Scientist: A threonine in one loop of our target, an AsnC family transcriptional regulator, touches both chains of the starting antibody Fv.

The target sequence is: MTENFLLDPSDIRVLRVLQRDASQSIAEIARAAGMSQTPCWRRIKKLKEMGVIRQVAAIVDREAVGLGFVAYAFVKLTVPSRENMETFDKLVHHWQEVVTCERITGAVDYLIKVVTEDIKAYDNFLRLKLLDNTLVSDVQSRIVVNTVKDTVALPLRER

The starting antibody is: VH: EVQLVQSGAEVKKPGASVKVSCKASGYNFNDYGIHWVRQAPGQGLEWIGYIYPGIDLITYARKFQGRVTMTADTSTSTVYMELSSLRSEDTAVYYCARQDFIKGEQRAYWGQGTLVTVSS VL: DVQVTQSPSSLSASVGDRVTITCRSSQSRRRRNGKYYFSWYLHKPGKAPQLLIYEASTRQSGVPDRFSGSGSGTDFTLTISSLQPEDFATYYCQQAVAFKWTFGQGTKVEIK

Computed backbone of the complex, before any changes:
């Protein structure tokens, strides 16, 4: 975590610029962050080395590539022991349809985001993968009808 | 069609090890696990353990912990069960099996069985 | 660990008799759709175990109508409504939880 590393206001400004578009030239990033190019480049390098910037990747439009179906599934394990949670974690990493998996508090154990071509493909994922075992006792799906907001940008604050 | 085909019968002396193979076909090997079950003469069905190759999951029944090792070879779609420090009571027919819970009319697939005889 | 207790250990019956075998599990495991991961197997010497009943009460394709399963919670029953000569075998219940299988001790059914 970054708790042992001091991020100054200039680091935060660089991160805010990068979160919008990391493909810009160093000159453009520096200008938008209010600094010269050399210190900007040095800060970006430092942020990558520290792991504050985890990766740089393209954000793909799922509709354009034929992945038009998104569902959120609330998953309840039959027995939510540490062993069985570790097993579910492994299964989720194996299943390419699952793009996000979070352990949550409350009546269910996990919330997963599943992306498929269509509802038939989602049903196949449920029947053939998620439910075709004795680890999962219940799944409640919530089908996404419209994506109103979907951003990777964090609400960064200068202190 | 899902099929599980096991290696042939084996005769072993006490203290030796045996390694039984189970070749799977007709499905994506990495998407399902395989169970091992045995039946000794005059005894019931006894679960030995489970291997799920695609997620590197291996679970052994408590009775066999420390004597059994399960491995998988993805390139040949084959799972192996090795039982060490054999005793006469390990004489049994050993089965590999897969059981489905949602799909298909066929819900269970069993190998033909492998007789392992442990005798002096 | 799940424990499953099966009774009786053996029985003798005549062709045409109604036969009942029971299993009790130490743990109830039910899916939201009301299904139980509880199965009944038939095992004859020299053959692989044969699935008869899955989900506590659903007959496997190809299994004769005289075989039926029932039960809920922790108590499950296999019934053979009219015993036939080919039903001589040992019967096992099985519960599956989190990829672990537990078999009952077995019931040997002998035809008089």
């Amino acid at each position: 975590m970054t708790e042992n590393f001091l991020l100054d206001p200039s680091d935060i400004r660089v991160l805010r610029v990068l979160q919008r578009d990391a493909s810009q030239s160093i000159a453009e990033i520096a200008r938008a962050a209010g600094m010269s190019q050399t210190p900007c480049w040095r800060r970006i390098k430092k942020l990558k080395e520290m792991g504050v910037i985890r990766q740089v990747a393209a954000i793909v439009d799922r509709e354009a590539v034929g992945l038009g179906f998104v569902a959120y599934a609330f998953v309840k394990l039959t027995v939510p022991s540490r062993e069985n949670m570790e097993t579910f974690d492994k299964l989720v990493h194996h299943w390419q349809e699952v793009v996000t998996c979070e352990r949550i508090t409350g009546a269910v154990d996990y919330l997963i985001k599943v992306v498929t071509e269509d509802i038939k493909a989602y049903d196949n994922f449920l029947r053939l993968k998620l439910l075709d075992n004795t680890l999962v006792s219940d799944v409640q799906s919530r089908i996404v009808v419209n994506t109103v907001k979907d951003t990777v940008a964090l609400p960064l604050r200068e202190r | 069609e899902v099929q599980l085909v096991q290696s042939g019968a084996e005769v072993k002396k006490p203290g030796a090890s045996v390694k039984v193979s189970c070749k799977a076909s007709g499905y994506n090997f990495n998407d399902y696990g395989i169970h091992w079950v045995r039946q000794a003469p005059g005894q019931g069905l006894e679960w030995i353990g489970y291997i799920y190759p695609g997620i590197d999951l291996i679970t052994y029944a408590r009775k066999f912990q420390g004597r059994v090792t399960m491995t998988a070879d993805t390139s040949t779609s084959t799972v192996y069960m090795e039982l060490s420090s054999l005793r006469s009571e390990d004489t049994a027919v050993y089965y590999c099996a897969r059981q489905d819970f949602i799909k298909g009319e066929q819900r269970a697939y069993w190998g033909q069985g492998t007789l392992v005889t442990v005798s002096s | 660990d799940v424990q499953v207790t099966q009774s009786p250990s053996s029985l003798s019956a005549s062709v045409g008799d109604r036969v009942t075998i029971t299993c009790r599990s130490s743990q109830s495991r039910r899916r939201r759709n009301g299904k139980y991961y509880f199965s009944w197997y038939l095992h004859k010497p020299g053959k692989a175990p044969q699935l008869l009943i899955y989900e506590a009460s659903t007959r496997q394709s190809g299994v004769p109508d005289r075989f039926s399963g029932s039960g809920s919670g922790t108590d499950f029953t296999l019934t053979i409504s009219s015993l036939q000569p080919e039903d001589f075998a040992t019967y096992y219940c099985q519960q599956a939880v989190a990829f672990k299988w537990t078999f009952g001790q077995g019931t040997k059914v002998e035809i008089k």

What surrounds that threonine?

Colleague: Numbering sequentially along each chain, it is target Thr134, in a loop running from Asp132 to Val136. Nearby, a target helix presents Thr87, Lys90, Leu91 and His94. All the structures and binding outcomes here are computed predictions, not measurements.

Scientist: Take light-chain A96N+F99L. Its Ala96 grazes target Thr134, while its Phe99 lies against target Thr87, Leu91, Asn133 and Leu135 and makes a backbone hydrogen bond to Thr134. Does the pair compromise recognition?

Colleague: Yes, predicted recognition is severely compromised, and the starting design remains the current lead. The mutant has no reliable placement on the target. Leucine may fill the aromatic ring's space poorly, but either substitution could be responsible.

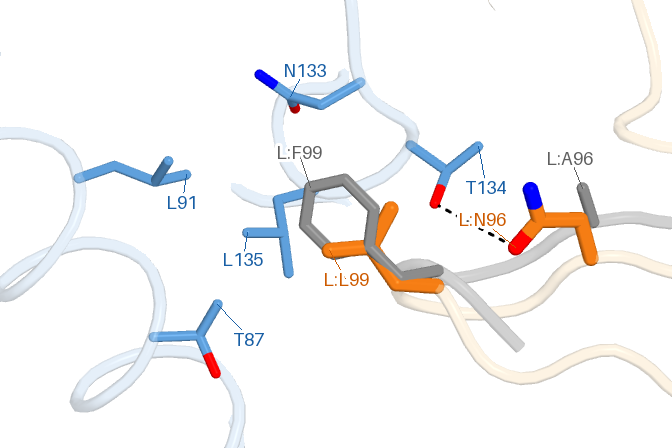
Light-chain A96N+F99L near target Thr87, Leu91 and Thr134, with old side chains gray, new ones orange and target residues blue. Here and below, any dashes link polar atoms that lie close in one sampled model; the description keeps to bonds found in a majority of the models.

Scientist: Light-chain Tyr37 rests against target Thr134. Is Y37F positive, negative or null for affinity?

Colleague: Positive, by prediction, and it becomes the current lead. Phenylalanine lacks the hydroxyl but still meets Thr134, so the contacts don't explain the gain.

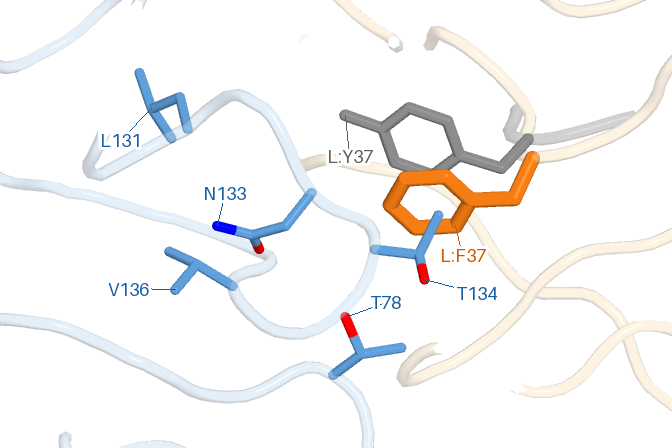
Light-chain Y37F beside target Thr78, Thr134 and Val136.

Scientist: Say we combine heavy-chain F101Y + light-chain R29F. The phenylalanine touches target Asn133 and Thr134 and has a backbone hydrogen bond to Asp132; the arginine touches target Thr78. Gain, loss or no real change?

Colleague: A large predicted gain, and both carry forward. The tyrosine keeps those contacts and also leans on Asp132, while the new phenylalanine covers target Thr78 and Val79. Elsewhere, heavy-chain Gly54 gains a hydrogen bond to target His94, and heavy-chain Ile102 shifts from target Leu131 to Leu128. Broader aromatic packing may help, though neither substitution is tested alone.

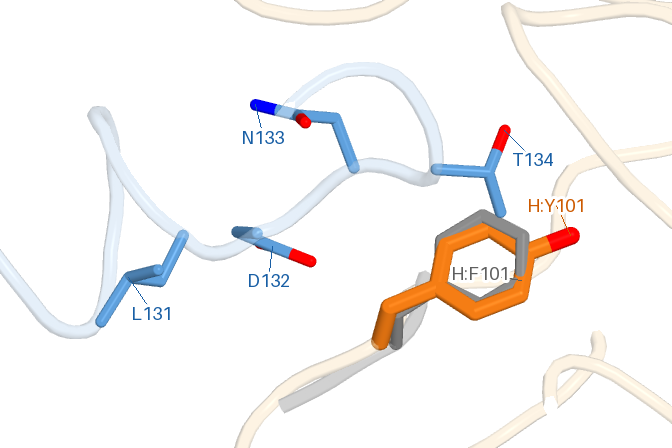
Heavy-chain F101Y beside target Asp132, Asn133 and Thr134.

Scientist: Consider heavy-chain D56W + light-chain R31S+F99I+K100Y. Heavy-chain Asp56 has a backbone hydrogen bond to target Lys90. Light-chain Arg31 bonds to the target backbone at Leu131, Asn133 and Val136, light-chain Phe99 spans helix and loop, and light-chain Lys100 forms a salt bridge with target Glu83. True or false: this boosts affinity.

Colleague: False; predicted affinity falls steeply, so the current lead stays. No dependable complex emerges. Losing the ring and the charge pair could both hurt, but the effects can't be separated.

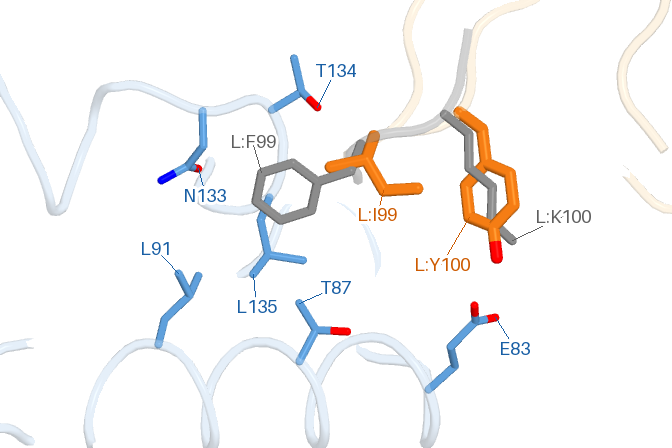
Light-chain F99I+K100Y, overlaid on the earlier design's pose, near target Glu83, Thr87 and Leu91.

Scientist: Now heavy-chain Y32H + light-chain R31D+R32Q+F37Y. Heavy-chain Tyr32 skims target Leu128 and Asp132. On the light chain, Arg31 bonds to the target backbone, Arg32 pairs with target Asp138 by charge and Ser137 by backbone, and Phe37 touches target Thr134. Is recognition compromised?

Colleague: No, predicted recognition improves, making this the current lead. The histidine and aspartate make only faint contact. The glutamine keeps the Ser137 bond and adds one to the backbone of target Val139. The restored tyrosine touches target Thr78 and Thr134 and hydrogen-bonds to the Val136 backbone. Shorter side chains may suit this stretch better than the arginines, but the gain belongs to the whole set.

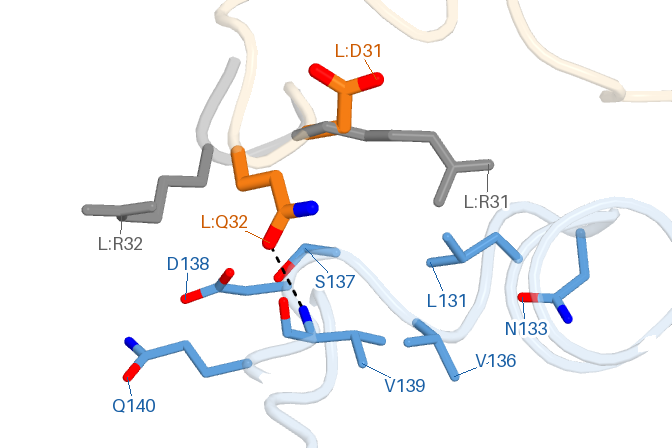
Light-chain R31D+R32Q beside target Ser137, Asp138 and Val139.

Scientist: How would you rate light-chain Q32R+Y37W for affinity? It replaces the glutamine bonded to target Val139 and the tyrosine bonded to target Val136.

Colleague: Negative, in the prediction, so neither is kept. Arginine regains the Asp138 salt bridge and tryptophan touches target Thr78, Thr134 and Ser137, but both bonds you mention disappear. The larger ring may fit awkwardly, or arginine may suit this strand less well despite its charge.

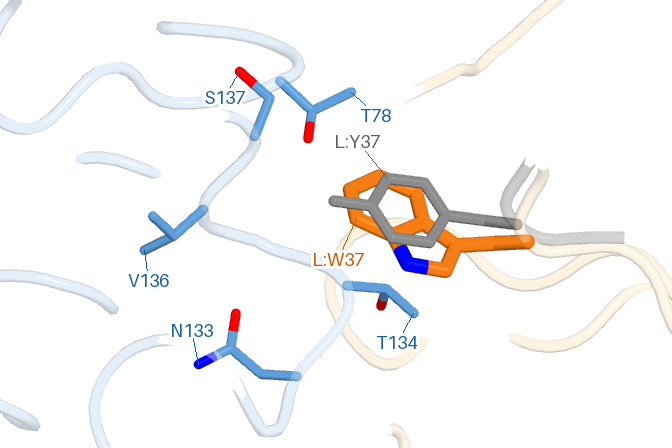
Light-chain Y37W among target Thr78, Thr134, Val136 and Ser137.

Scientist: Suppose we make heavy-chain T59Y+Y101D + light-chain D31S+Y37G. Heavy-chain Thr59 brushes target Glu83, light-chain Asp31 brushes target Ser137, and both outgoing tyrosines press on target Thr134. Gain, loss or no real change?

Colleague: A predicted loss, and the current lead holds. Heavy-chain Tyr59 meets Glu83 and hydrogen-bonds to target Thr87, but the serine and glycine hardly reach the target. Heavy-chain Asp101 also puts negative charge near target Asp132. Repulsion and lost ring packing plausibly outweigh the added contacts.

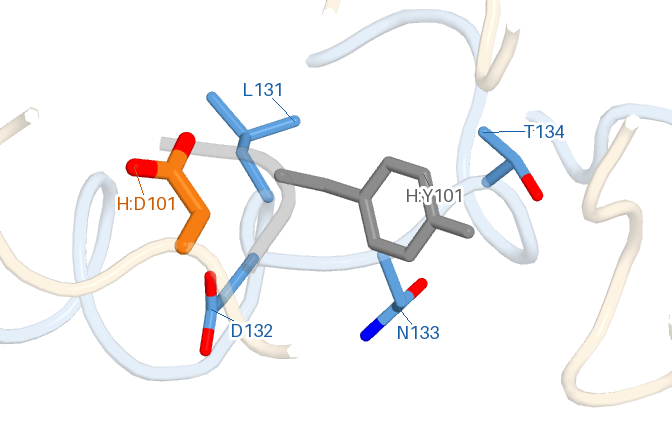
Heavy-chain Y101D beside target Asp132, Asn133 and Thr134.

Scientist: Light-chain Val97 touches target Thr78. True or false: V97L boosts affinity.

Colleague: False; predicted affinity stays about level, and valine stays. Leucine also reaches target Val79, and light-chain Ala98 meets target Leu135, but light-chain Phe99 loses its bond to Thr134. These shifts may cancel out.

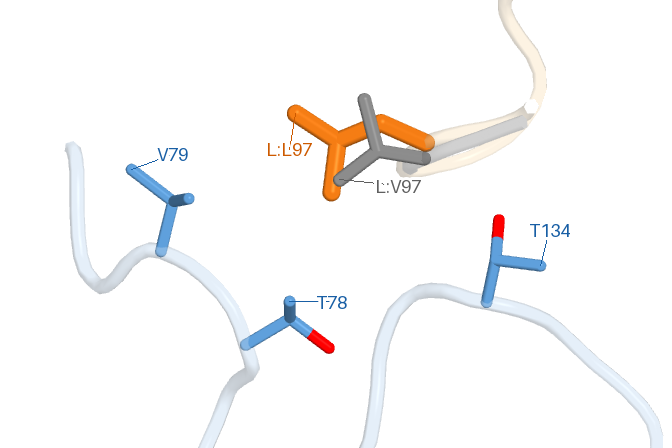
Light-chain V97L near target Thr78, Val79 and Thr134.

Scientist: Take heavy-chain I55L+Y101A + light-chain Y37W+A96V. The isoleucine lies along target Lys90, Leu91 and His94, both tyrosines contact target Thr134, and the alanine just reaches it. Does recognition suffer?

Colleague: Yes, it is predicted to suffer greatly, so nothing carries forward. There is no trustworthy bound arrangement to inspect. Removing one ring beside Thr134 while enlarging other side chains there may spoil the fit, and the leucine's role is unresolved.

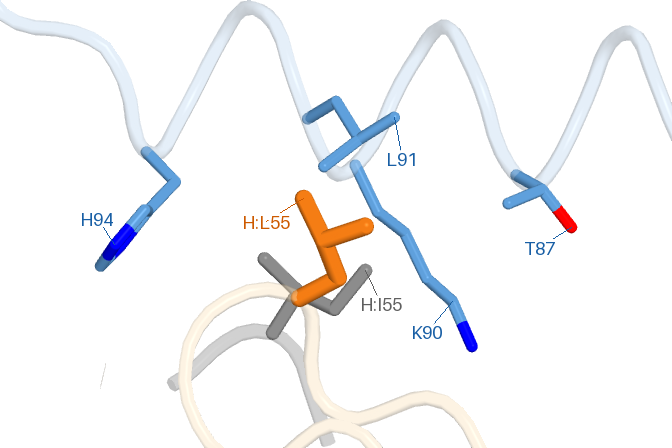
Heavy-chain I55L, overlaid on the earlier design's pose, beside target Lys90, Leu91 and His94.

Scientist: Rate heavy-chain Y52D+D100G + light-chain F29I+F99L. Heavy-chain Tyr52 touches target Leu91, and heavy-chain Asp100 sits near the similarly charged target Asp132. Light-chain Phe29 covers target Thr78 and Val79, and light-chain Phe99 spans target Leu91 and Leu135. Positive, negative or null?

Colleague: Strongly negative for predicted affinity, leaving the current lead in place. The mutant's position on the target is uncertain. Any relief of charge repulsion is probably overwhelmed by removing aromatic rings from largely nonpolar patches.

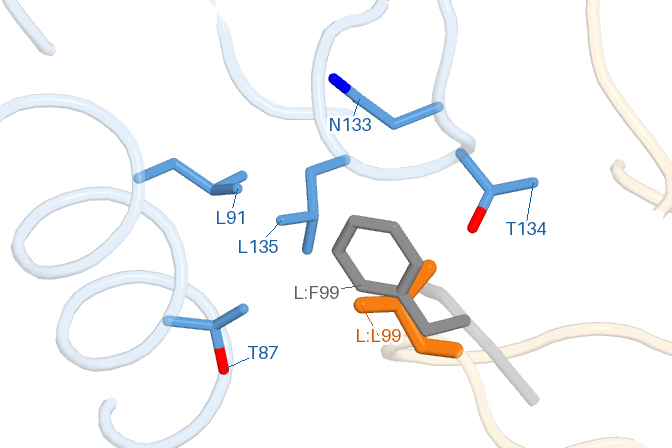
Light-chain F99L near target Thr87, Leu91 and Leu135.

Scientist: Say we introduce heavy-chain H32G+Y52G+I55P + light-chain Y37F. The histidine grazes target Asp132, heavy-chain Tyr52 and Ile55 share target Leu91, and light-chain Tyr37 bonds to target Val136. Which way does binding move, if at all?

Colleague: Sharply down, as modelled, so the mutant is set aside. Neither glycine holds a contact, proline only skims target Lys90, and phenylalanine keeps just Thr134. Neighbouring residues settle against target Lys90 and His94, but hydrogen bonds to His94 are lost. Stripping side chains away from Leu91 is a likely cause.

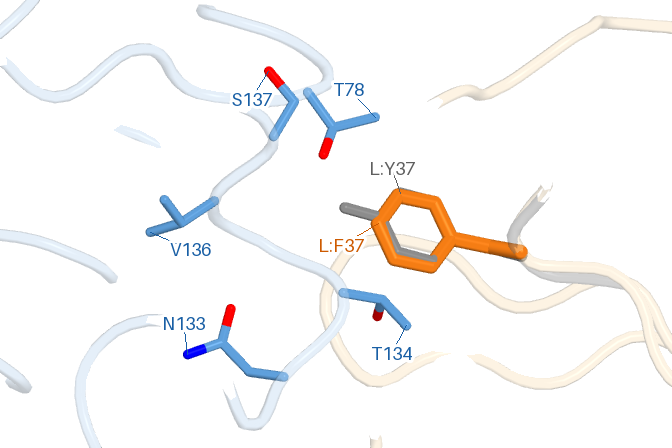
Light-chain Y37F near target Thr78, Thr134 and Val136.

Scientist: Light-chain Y37F+K100R changes that same tyrosine and the lysine paired with target Glu83. True or false: affinity rises.

Colleague: False; computed affinity is about the same, and the current lead stands. Arginine preserves the salt bridge, suggesting either positive residue serves. Phenylalanine gives up target Thr78 and Val136 but keeps Thr134, perhaps the contact that matters more.

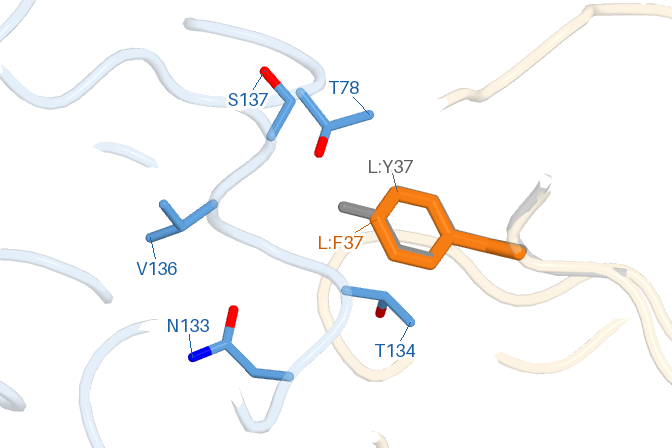
Light-chain Y37F with target Thr78, Asn133, Thr134 and Val136.

Scientist: Light-chain Gln32 rests on target Asp138 and bonds to the backbone at Ser137 and Val139. Does Q32G compromise recognition?

Colleague: No, predicted recognition is essentially unaffected, and glutamine is retained. Glycine keeps only the backbone-to-backbone bond with Ser137. That bond needs no side chain, which may explain the tolerance.

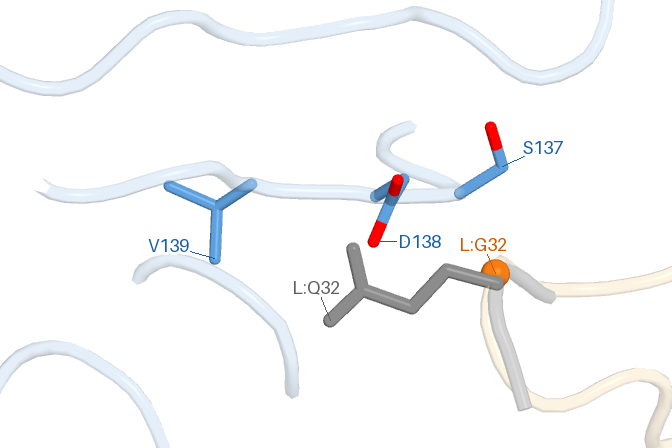
Light-chain Q32G beside target Ser137, Asp138 and Val139.

Scientist: And light-chain Q32G+Y37F together, replacing the side chains bonded to target Val139 and Val136: positive, negative or null?

Colleague: Null, by prediction, so the current lead is unchanged. The Ser137 backbone bond and Thr134 packing persist, and both side-chain bonds appear dispensable. Y37F helps in the starting design but shows no benefit here, so its effect probably depends on its neighbours.

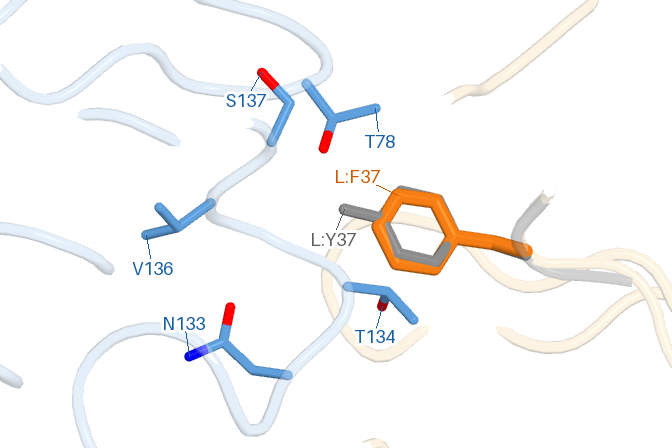
Light-chain Y37F alongside target Thr134, Val136 and Ser137.

Scientist: Heavy-chain Tyr52 lies against target Leu91. Say we make Y52F: gain, loss or no real change?

Colleague: No real change is predicted, and tyrosine stays. Phenylalanine still covers Leu91, while heavy-chain Ile102 gains a backbone hydrogen bond to target Asp132. The ring seems sufficient for this nonpolar contact.

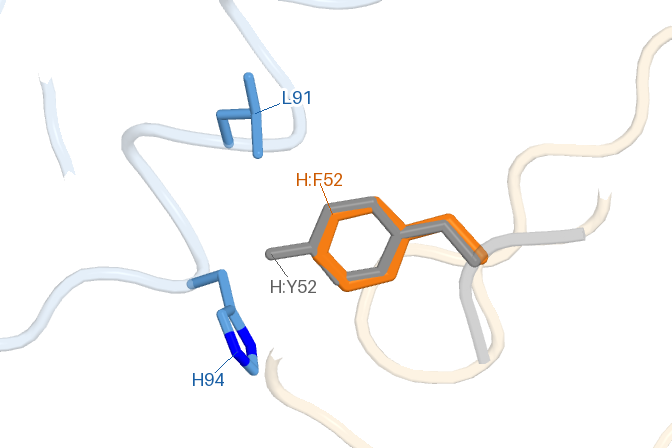
Heavy-chain Y52F beside target Leu91 and His94.

Scientist: Which design ranks best overall?

Colleague: The one with heavy-chain Y32H+F101Y + light-chain R29F+R31D+R32Q, with light-chain Tyr37 as at the start. Its predicted binding is far better than the starting design's, and its interface is modelled with confidence.

Its sequence is: VH: EVQLVQSGAEVKKPGASVKVSCKASGYNFNDHGIHWVRQAPGQGLEWIGYIYPGIDLITYARKFQGRVTMTADTSTSTVYMELSSLRSEDTAVYYCARQDYIKGEQRAYWGQGTLVTVSS VL: DVQVTQSPSSLSASVGDRVTITCRSSQSFRDQNGKYYFSWYLHKPGKAPQLLIYEASTRQSGVPDRFSGSGSGTDFTLTISSLQPEDFATYYCQQAVAFKWTFGQGTKVEIK

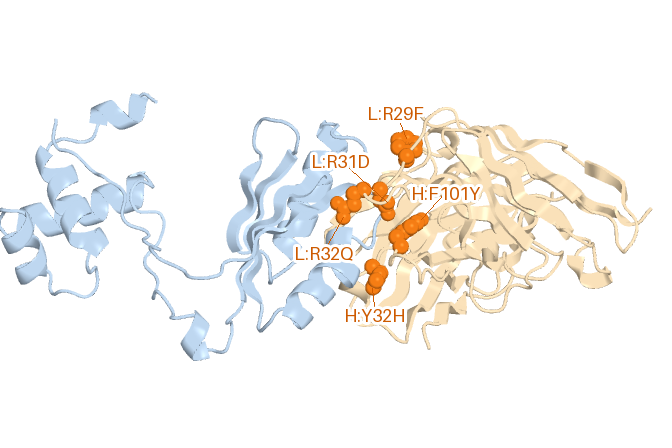
The whole final complex, with the target pale blue, the binder pale orange and side chains that differ from the start as orange spheres.

Scientist: So what does this target want from a binder?

Colleague: The predictions favor aromatic rings around target Thr134: tyrosine at heavy-chain 101, tyrosine or phenylalanine at light-chain 37, and light-chain Phe99 bridging to the helix. Target Leu91 is covered by heavy-chain Ile55 and either tyrosine or phenylalanine at heavy-chain 52, while light-chain Phe29 covers target Thr78 and Val79. Lysine or arginine at light-chain 100 complements target Glu83. Light-chain Ala98 pairs with the target backbone at Thr134, and glutamine or glycine at light-chain 32 does so at Ser137.

They disfavor mutants that trade those rings for small or aliphatic residues, put tryptophan at light-chain 37, or add negative charge beside target Asp132. Those warnings come from combined substitutions, so each is an inference. An extra contact or salt bridge does not by itself ensure better predicted binding.